# Nanobody design against a phosphopantetheine attachment site

The target was a phosphopantetheine attachment site from Bacteroidales.

Target sequence: MEELKKKLEDILDVETVNDEDVLEEFDYWDSLAILSIISMASESYKKTFKAADIRECKTIGDLCKLILN

Starting nanobody (both chains numbered sequentially): QVQLVESGGGSVQAGGSLRLSCAASGYTDSIKPMGWFRQAPGKEREGVAALLRANGITYYADSVKGRFTVSLDNAKNTVYLQMNSLKPEDTALYYCAAFTAYPGSEDETVYRRYWGQGTQVTVSA

The two are predicted to dock like this:
Amino acid sequence: MEELKKKLEDILDVETVNDEDVLEEFDYWDSLAILSIISMASESYKKTFKAADIRECKTIGDLCKLILN
Amino acid sequence: QVQLVESGGGSVQAGGSLRLSCAASGYTDSIKPMGWFRQAPGKEREGVAALLRANGITYYADSVKGRFTVSLDNAKNTVYLQMNSLKPEDTALYYCAAFTAYPGSEDETVYRRYWGQGTQVTVSA
């Protein structure tokens, strides 16, 4: 969990993320961030996602649950 | 470092086509996704299309699906945006962007985002 949040902080260019944070409210929540998350999930968590899977998440908590499940 | 250079912008009439190119140079092996963004006057920047290099997964904004196609030439480190059936609302400054993943200290990966200078697309009614 904490390792994943550190990667997300780096990708979204923020110092901290919390489970309740709304993804679309981050300045850098865009297609590159989504594709970077897909790449990171494949490399670091061995999970394969489509862009639609990531876009269905609303909060950081949703995203973390998806990747770690 | 990574540099991105866009080309192919211009003026066309509605219904026309343009093809944008974005050539990447520098530490290009670290680039993971590449993509296109646009910003019209008075509006927020929006993602248009993007492509993940490793497996070809693509993203398109709903407003351009079926009309725009993103593609990649890995040998040239160049991403393209084929824009068909252009509409006046497609008028914007189009930016190329790339996201890199560098190995950091220990097992840390460092992610960075790079932008090009932009190329203007103008679509007349």

All structures and binding outcomes here came from computer prediction, not from laboratory measurement.

## 1. Positions 35 and 59

The first round changed the binder's G to N at position 35 in CDR1 and Y to H at position 59 in CDR2. G35 had grazed target L32, while Y59 had rested against target S31 and R55. Given both changes, the binder was predicted to bind worse.

No reliable pose emerged. Asparagine may have crowded the space glycine left open, or histidine may have covered less surface than tyrosine.

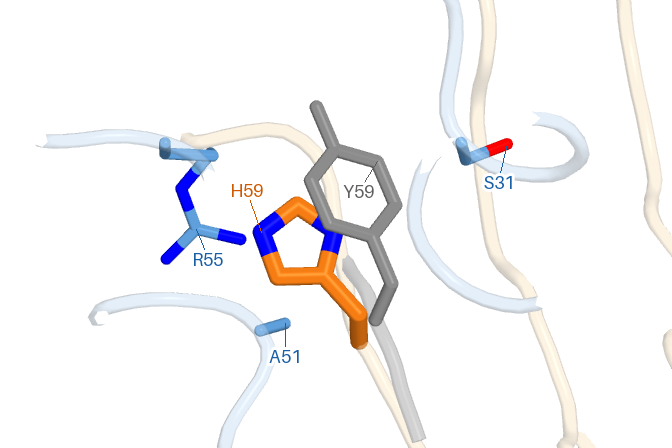
Y to H at position 59, overlaid on the earlier pose near target S31, A51 and R55, with the old side chain gray, the new one orange and target residues blue. In every panel, a dashed line is a polar contact in that particular model; only those that persist from model to model count as bonds in the text.

## 2. Positions 111 and 113

In CDR3, Y became L at position 111 and R became H at position 113. Y111 had packed against target D10, I11 and M40 and hydrogen-bonded to D10 through backbone. R113 had lain against target Y28 and L32, with a hydrogen bond to Y28's backbone and a salt bridge to D30. Relative to the working design, the pair seemed to disfavor the modelled complex.

The binder could not be placed with confidence. Losing an aromatic ring, a dependable positive charge, or both could have been responsible.

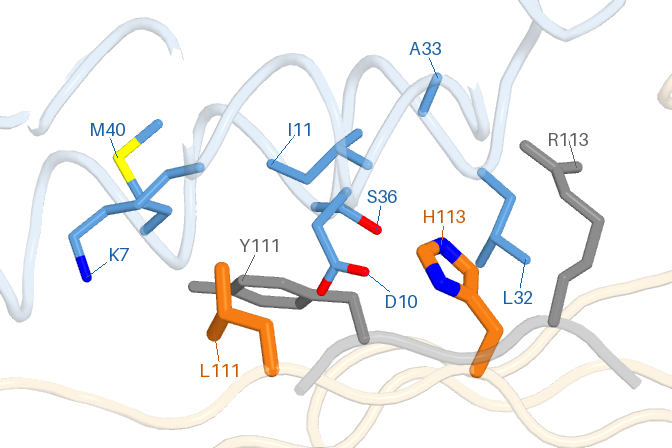
Y to L at position 111 and R to H at position 113, with target D10, I11, L32 and M40.

## 3. Positions 57 and 109

This round tried I to E at position 57 in CDR2 and T to V at position 109 in CDR3. The old residues had only brushed target L35 and D10, respectively. Predicted binding afterward remained comparable, and neither change was kept.

E57 skimmed target K50 and A51, and V109 stayed marginal to D10. Both positions were probably too peripheral for these polarity swaps to matter.

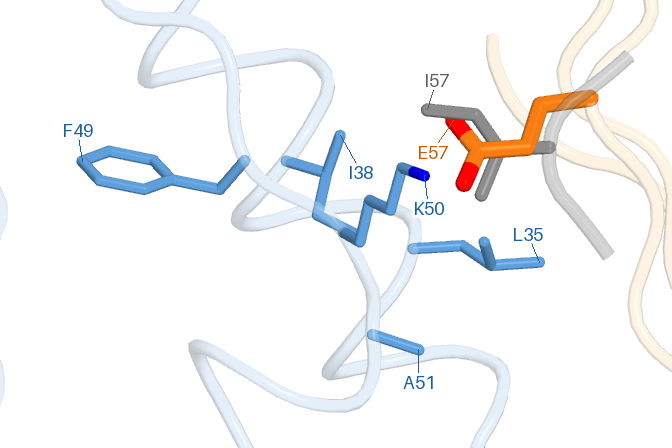
I to E at position 57, near target L35, K50 and A51.

## 4. Positions 52 and 113

The changes were L to E at position 52 in CDR2 and R to N at position 113. L52 had leaned on target S39, and R113 had engaged target Y28, D30 and L32. Computed binding with the pair worsened.

The model found no convincing pose. Short, neutral asparagine cannot form a salt bridge, a plausible cost, although this round could not separate the two changes.

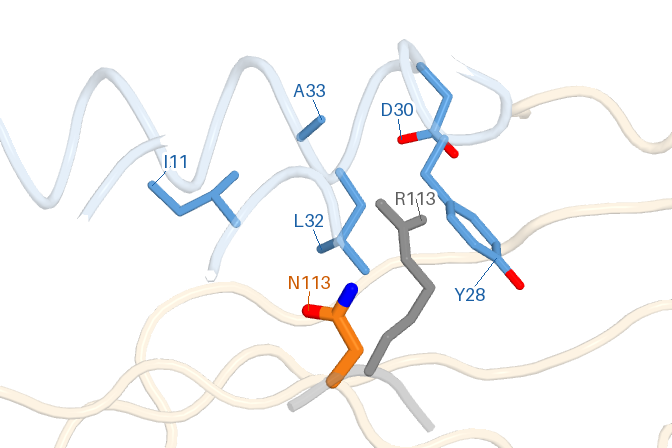
R to N at position 113, with target Y28, D30 and L32.

## 5. Positions 51 and 111

Next came L to P at position 51 in CDR2 and Y to S at position 111. L51 had scarcely reached target L35, whereas Y111 had covered target D10, I11 and M40. Should the binder carry both, its affinity was expected to fall.

The pose was uncertain. Serine offers little packing surface, and proline may have distorted the binder's backbone.

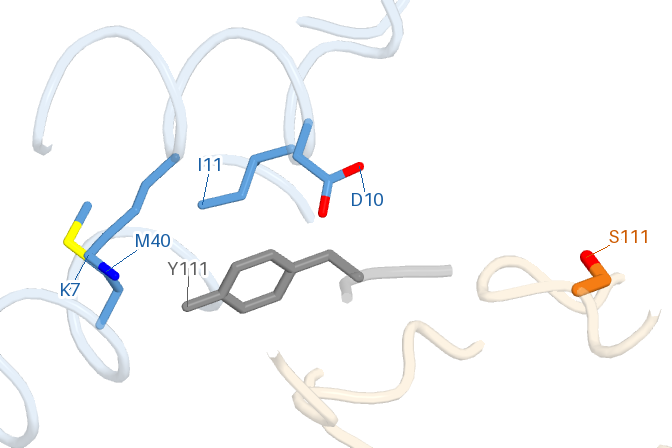
Y to S at position 111, overlaid on the earlier pose beside target D10, I11 and M40.

## 6. Position 111

The only change was Y to W at position 111, where tyrosine had sat against target D10, I11 and M40. Introducing it left predicted binding intact, and the working design kept tyrosine.

W111 retained that packing and reached target S36, but lacked the backbone hydrogen bond to D10. A broad aromatic ring apparently suited this helical surface, with extra packing perhaps offsetting the missing bond.

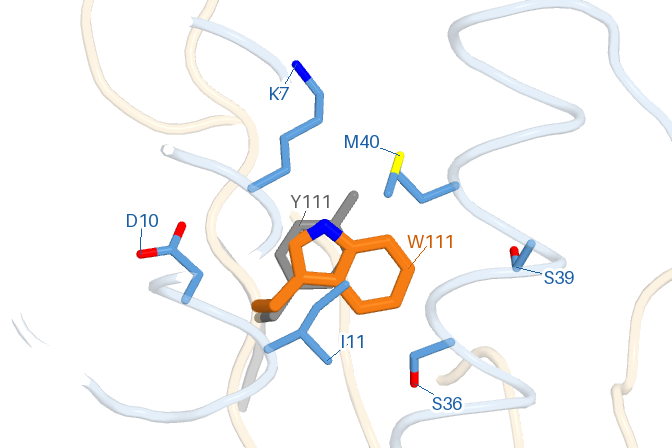
Y to W at position 111, with target D10, I11, S36 and M40.

## 7. Positions 35 and 111

This round combined G to R at position 35, at the edge of target L32, with Y to F at position 111, against target D10, I11 and M40. With these changes, the binder was predicted to bind worse.

No dependable pose resulted. Phenylalanine preserved the ring, and tryptophan had managed without tyrosine's hydroxyl, so the bulky, charged R35 was the likelier culprit, though it was not tested alone.

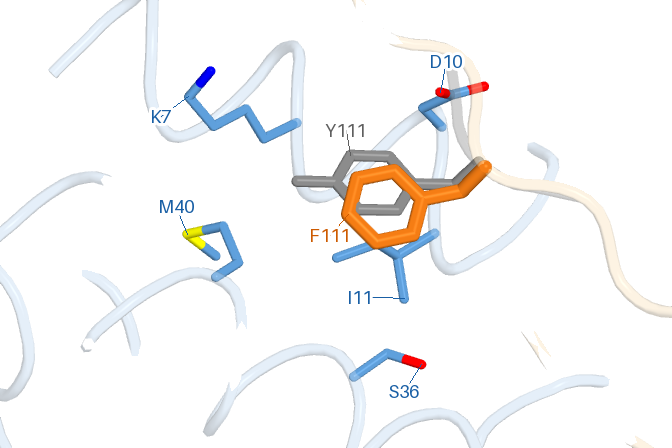
Y to F at position 111, overlaid on the earlier pose near target D10, I11 and M40.

## 8. Positions 52 and 110

Here L to E at position 52 accompanied V to T at position 110 in CDR3. L52 had packed against target S39, and V110 had lightly touched target D10. Compared with the working design, the pair seemed to leave modelled complex formation unaffected, and it was not adopted.

E52 lay against target L35 instead, while T110 remained peripheral. Tolerance of glutamate here suggested that replacing the binder's R113 had caused the loss in round 4.

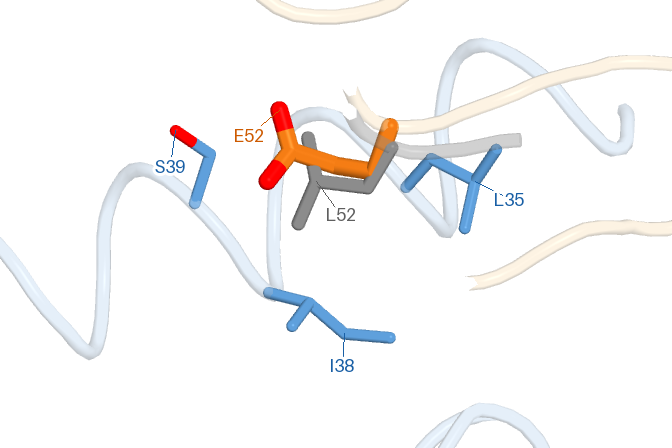
L to E at position 52, beside target L35, I38 and S39.

## 9. Position 57

The change was I to F at position 57, where isoleucine had just grazed target L35. Predicted binding stayed about level, so the working design was unchanged.

F57 packed against target I38, while the binder's R113 lost its hydrogen bond to target Y28. An added hydrophobic contact did not by itself guarantee a gain.

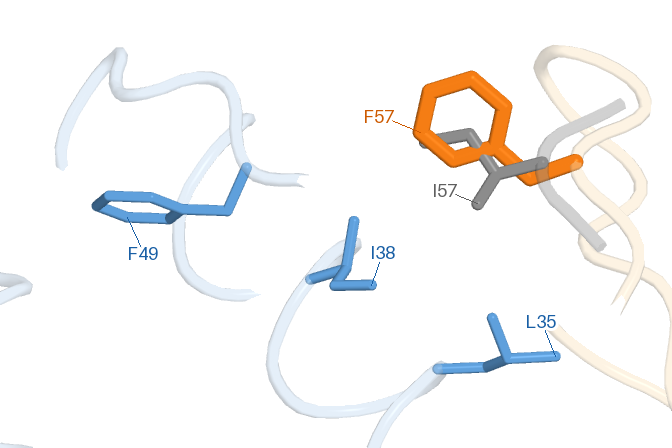
I to F at position 57, with target L35, I38 and F49.

## 10. Positions 33 and 52

This round changed P to V at position 33 in CDR1 and L to I at position 52. P33 had contacted target L32, L35 and S36, and L52 had contacted target S39. Computed binding improved, and both changes entered the working design.

V33 kept target L32 and L35, I52 spanned target L35, I38 and S39, and the binder's Y59 also gained L35. The two beta-branched side chains plausibly fitted this helix's hydrophobic face more closely, though neither could be credited separately.

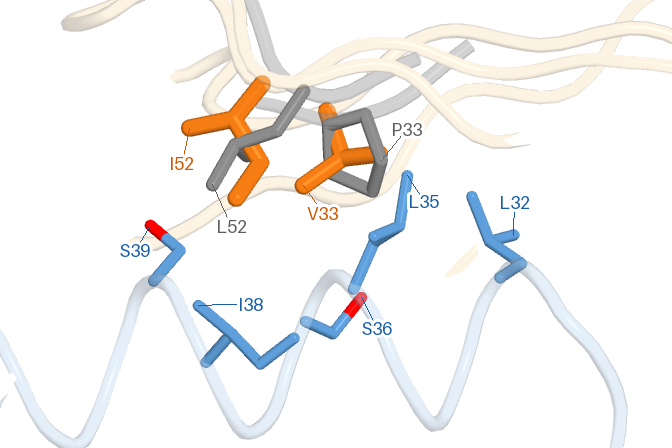
P to V at position 33 and L to I at position 52, along target L32, L35, S36, I38 and S39.

## 11. Position 99

In CDR3, F became I at position 99. Phenylalanine had packed against target I11, L32 and S36. With isoleucine there, affinity was expected to rise greatly, and the change was carried forward.

I99 kept target L32 and S36 but gave up I11. The binder's V33 gained target S36, and a hydrogen bond to target Y28 now came from the binder's W115 rather than R113. Removing the rigid ring may have let the neighboring residues settle more closely.

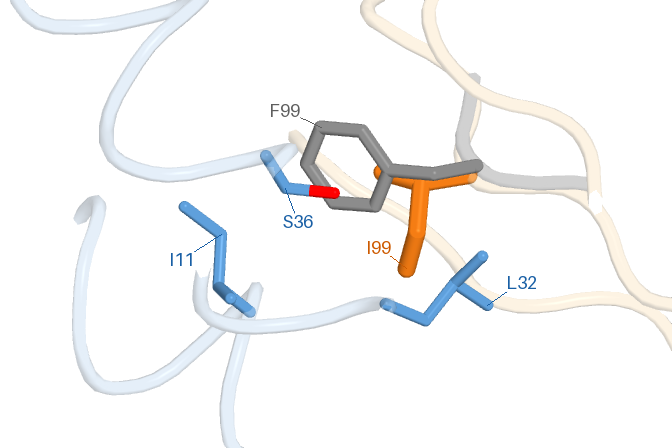
F to I at position 99, with target I11, L32 and S36.

## 12. Positions 111 and 113

The changes were Y to M at position 111 and R to K at position 113. Y111 had by now packed against target K7 as well as D10, I11 and M40, while R113 had held target Y28, D30 and L32. Introducing the pair sharply lowered predicted binding.

No trustworthy pose remained. Preserving hydrophobicity and charge was insufficient, perhaps because the flat aromatic ring, the flat guanidinium group, or both mattered for fit.

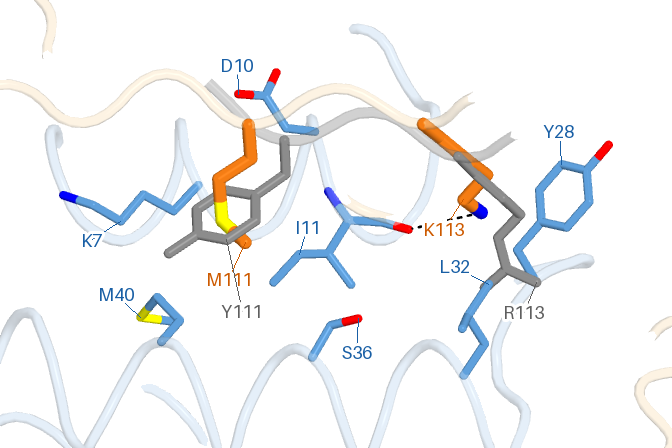
Y to M at position 111 and R to K at position 113, with target D10, I11, Y28, L32 and M40.

## 13. Positions 110 and 111

This round paired V to I at position 110 with Y to D at position 111. V110 had skimmed target D10, and Y111 had packed on target K7, D10, I11 and M40, with a backbone hydrogen bond to D10. Given both, the binder was predicted to bind far worse.

I110 stayed marginal. D111 kept the hydrogen bond but lost the packing and put negative charge beside target D10, probably the main penalty. The binder's K32 also lost its salt bridge to target E43, and V33 lost target L32 and S36. New contacts by the binder's Y59, R113 and W115 did not compensate.

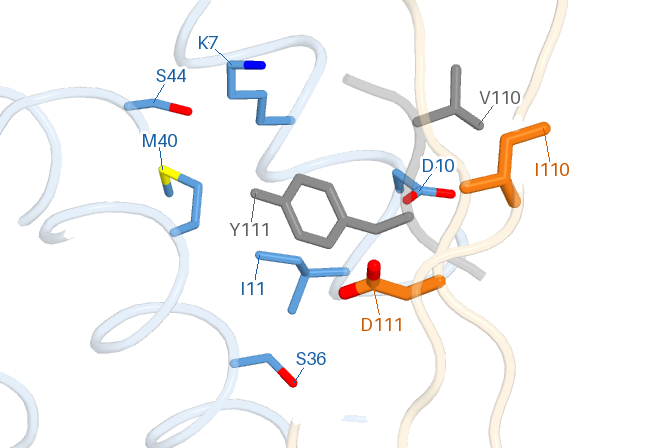
Y to D at position 111 and V to I at position 110, near target K7, D10, I11 and M40.

## 14. Positions 35 and 113

Here G became P at position 35 and R became N at position 113. Glycine had bordered target L32, and arginine had packed on target Y28 and L32 while pairing with D30. Against the working design, the combination seemed to disfavor the modelled complex strongly.

The binder had no well-defined placement. Proline may have strained its backbone, and asparagine again removed the charge facing target D30.

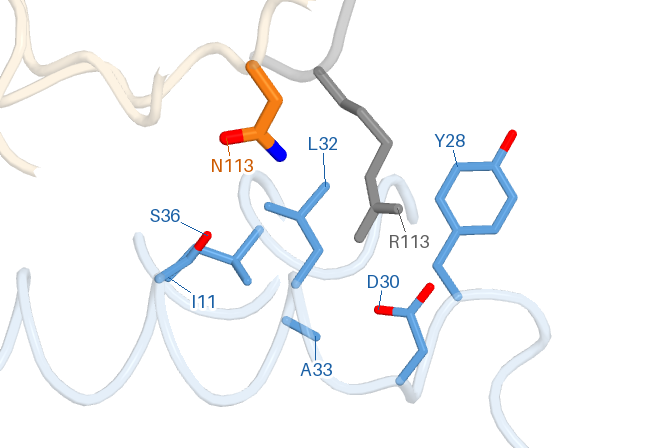
R to N at position 113, beside target Y28, D30 and L32.

## 15. Positions 33 and 110

The round tried V to A at position 33 and V to T at position 110. V33 had nestled against target L32, L35 and S36, while V110 had hardly met target D10. Predicted binding deteriorated greatly.

A33 only brushed target L32 and S36, the binder's I52 lost target S39, and T110 stayed marginal. Since threonine had been tolerated in round 8, the likelier cause was that alanine left a gap against the helix.

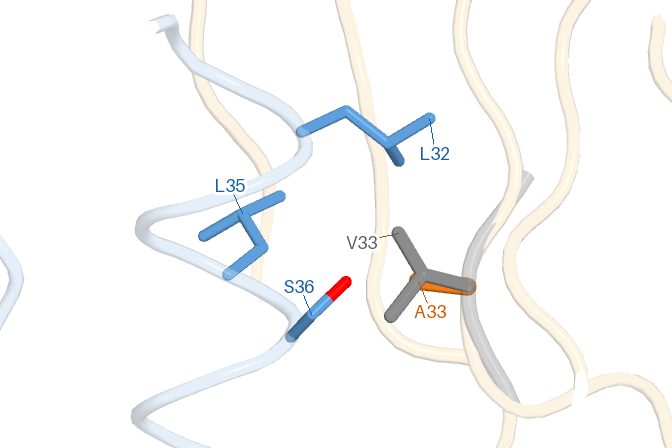
V to A at position 33, with target L32, L35 and S36.

## 16. Position 97

The single change was A to W at position 97, at the base of CDR3, where alanine had made glancing contact with target L32. Computed binding worsened severely.

No credible pose was found. There was probably no room for tryptophan, so the slight contact had not signalled an empty pocket.

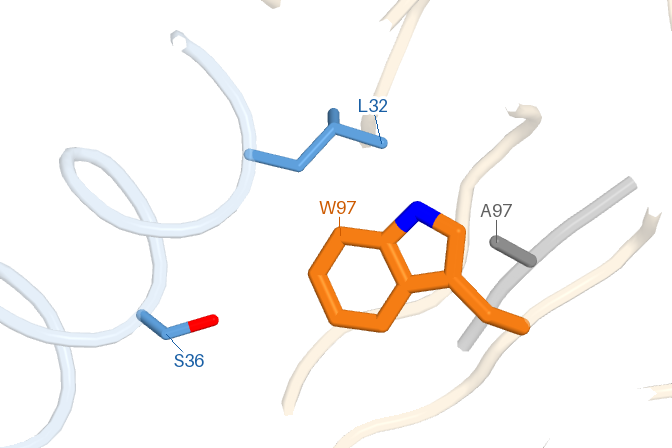
A to W at position 97, near target L32 and S36.

## 17. Positions 99 and 110

This round made I to M at position 99 and V to T at position 110. I99 had packed against target L32 and S36, and V110 had grazed target D10. With both in place, affinity was expected to rise, and both joined the working design.

M99 kept those contacts and reached target I11, while T110 remained peripheral. The binder's D107 gained a backbone hydrogen bond to target K7, and W115 lost its bond to target Y28. Flexible methionine may have recovered phenylalanine's reach without its rigid bulk, although a contribution from threonine could not be excluded.

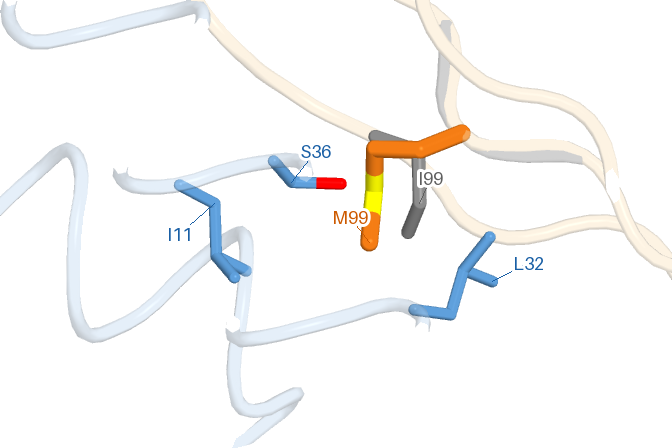
I to M at position 99, with target I11, L32 and S36.

## 18. Positions 35 and 59

The changes were G to Y at position 35 and Y to K at position 59. G35 had lain just within reach of target L32, and Y59 had rested on target S31 and L35. Introducing both lowered predicted binding greatly, and neither was kept.

The model could not settle on a pose. Tyrosine may have overfilled position 35, or lysine may have replaced the ring's packing poorly.

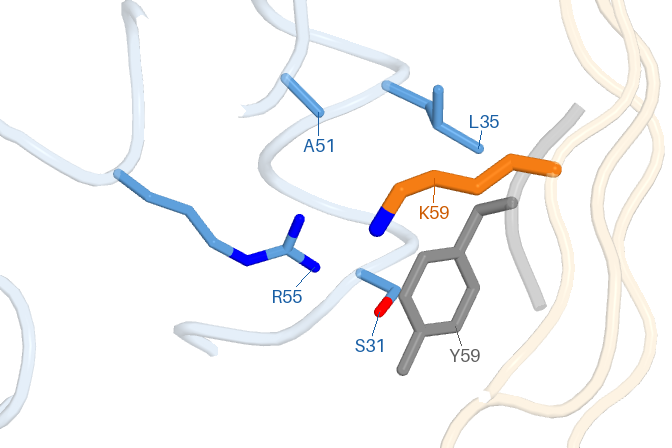
Y to K at position 59, with target S31, L35, A51 and R55.

## What the predictions favored

The best design was the one from round 17, carrying V33, I52, M99 and T110. It was predicted to bind far better than the start, with a confidently modelled interface.

Final sequence: QVQLVESGGGSVQAGGSLRLSCAASGYTDSIKVMGWFRQAPGKEREGVAALIRANGITYYADSVKGRFTVSLDNAKNTVYLQMNSLKPEDTALYYCAAMTAYPGSEDETTYRRYWGQGTQVTVSA

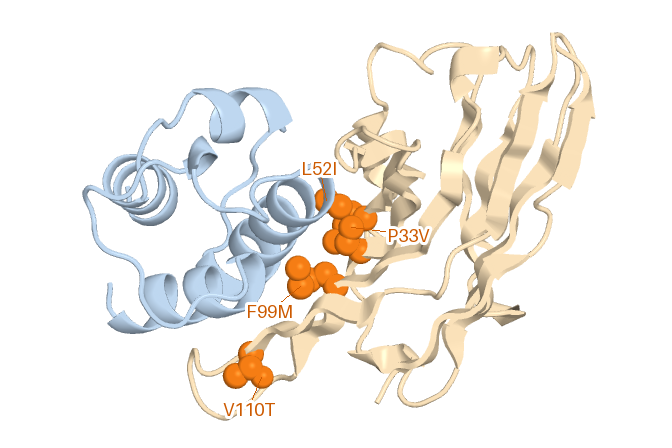
The whole final complex, with the target pale blue, the binder pale orange and side chains that differ from the start as orange spheres.

The predictions favored medium-sized aliphatic side chains against the target helix bearing L32, L35, S36, I38 and S39. On the binder, that meant valine at 33, isoleucine at 52, and methionine or isoleucine rather than phenylalanine at 99. The binder's Y59 and framework F37 completed this packing.

Around that center, the models favored a large aromatic at binder position 111, tyrosine or tryptophan, over target D10, I11 and M40. They retained the binder's R113 opposite target D30 and K32 opposite target E43, although R113 was never changed alone and K32 was never changed at all. The binder's D107 added contacts with target E3 and K7, while positions 57, 109 and 110 appeared more permissive.

The predictions argued against bulk at binder position 97, too small a side chain at 33, and negative charge at 111. Every variant that replaced the binder's G35 also fared worse, always alongside another change, so keeping glycine beside target L32 was the cautious choice.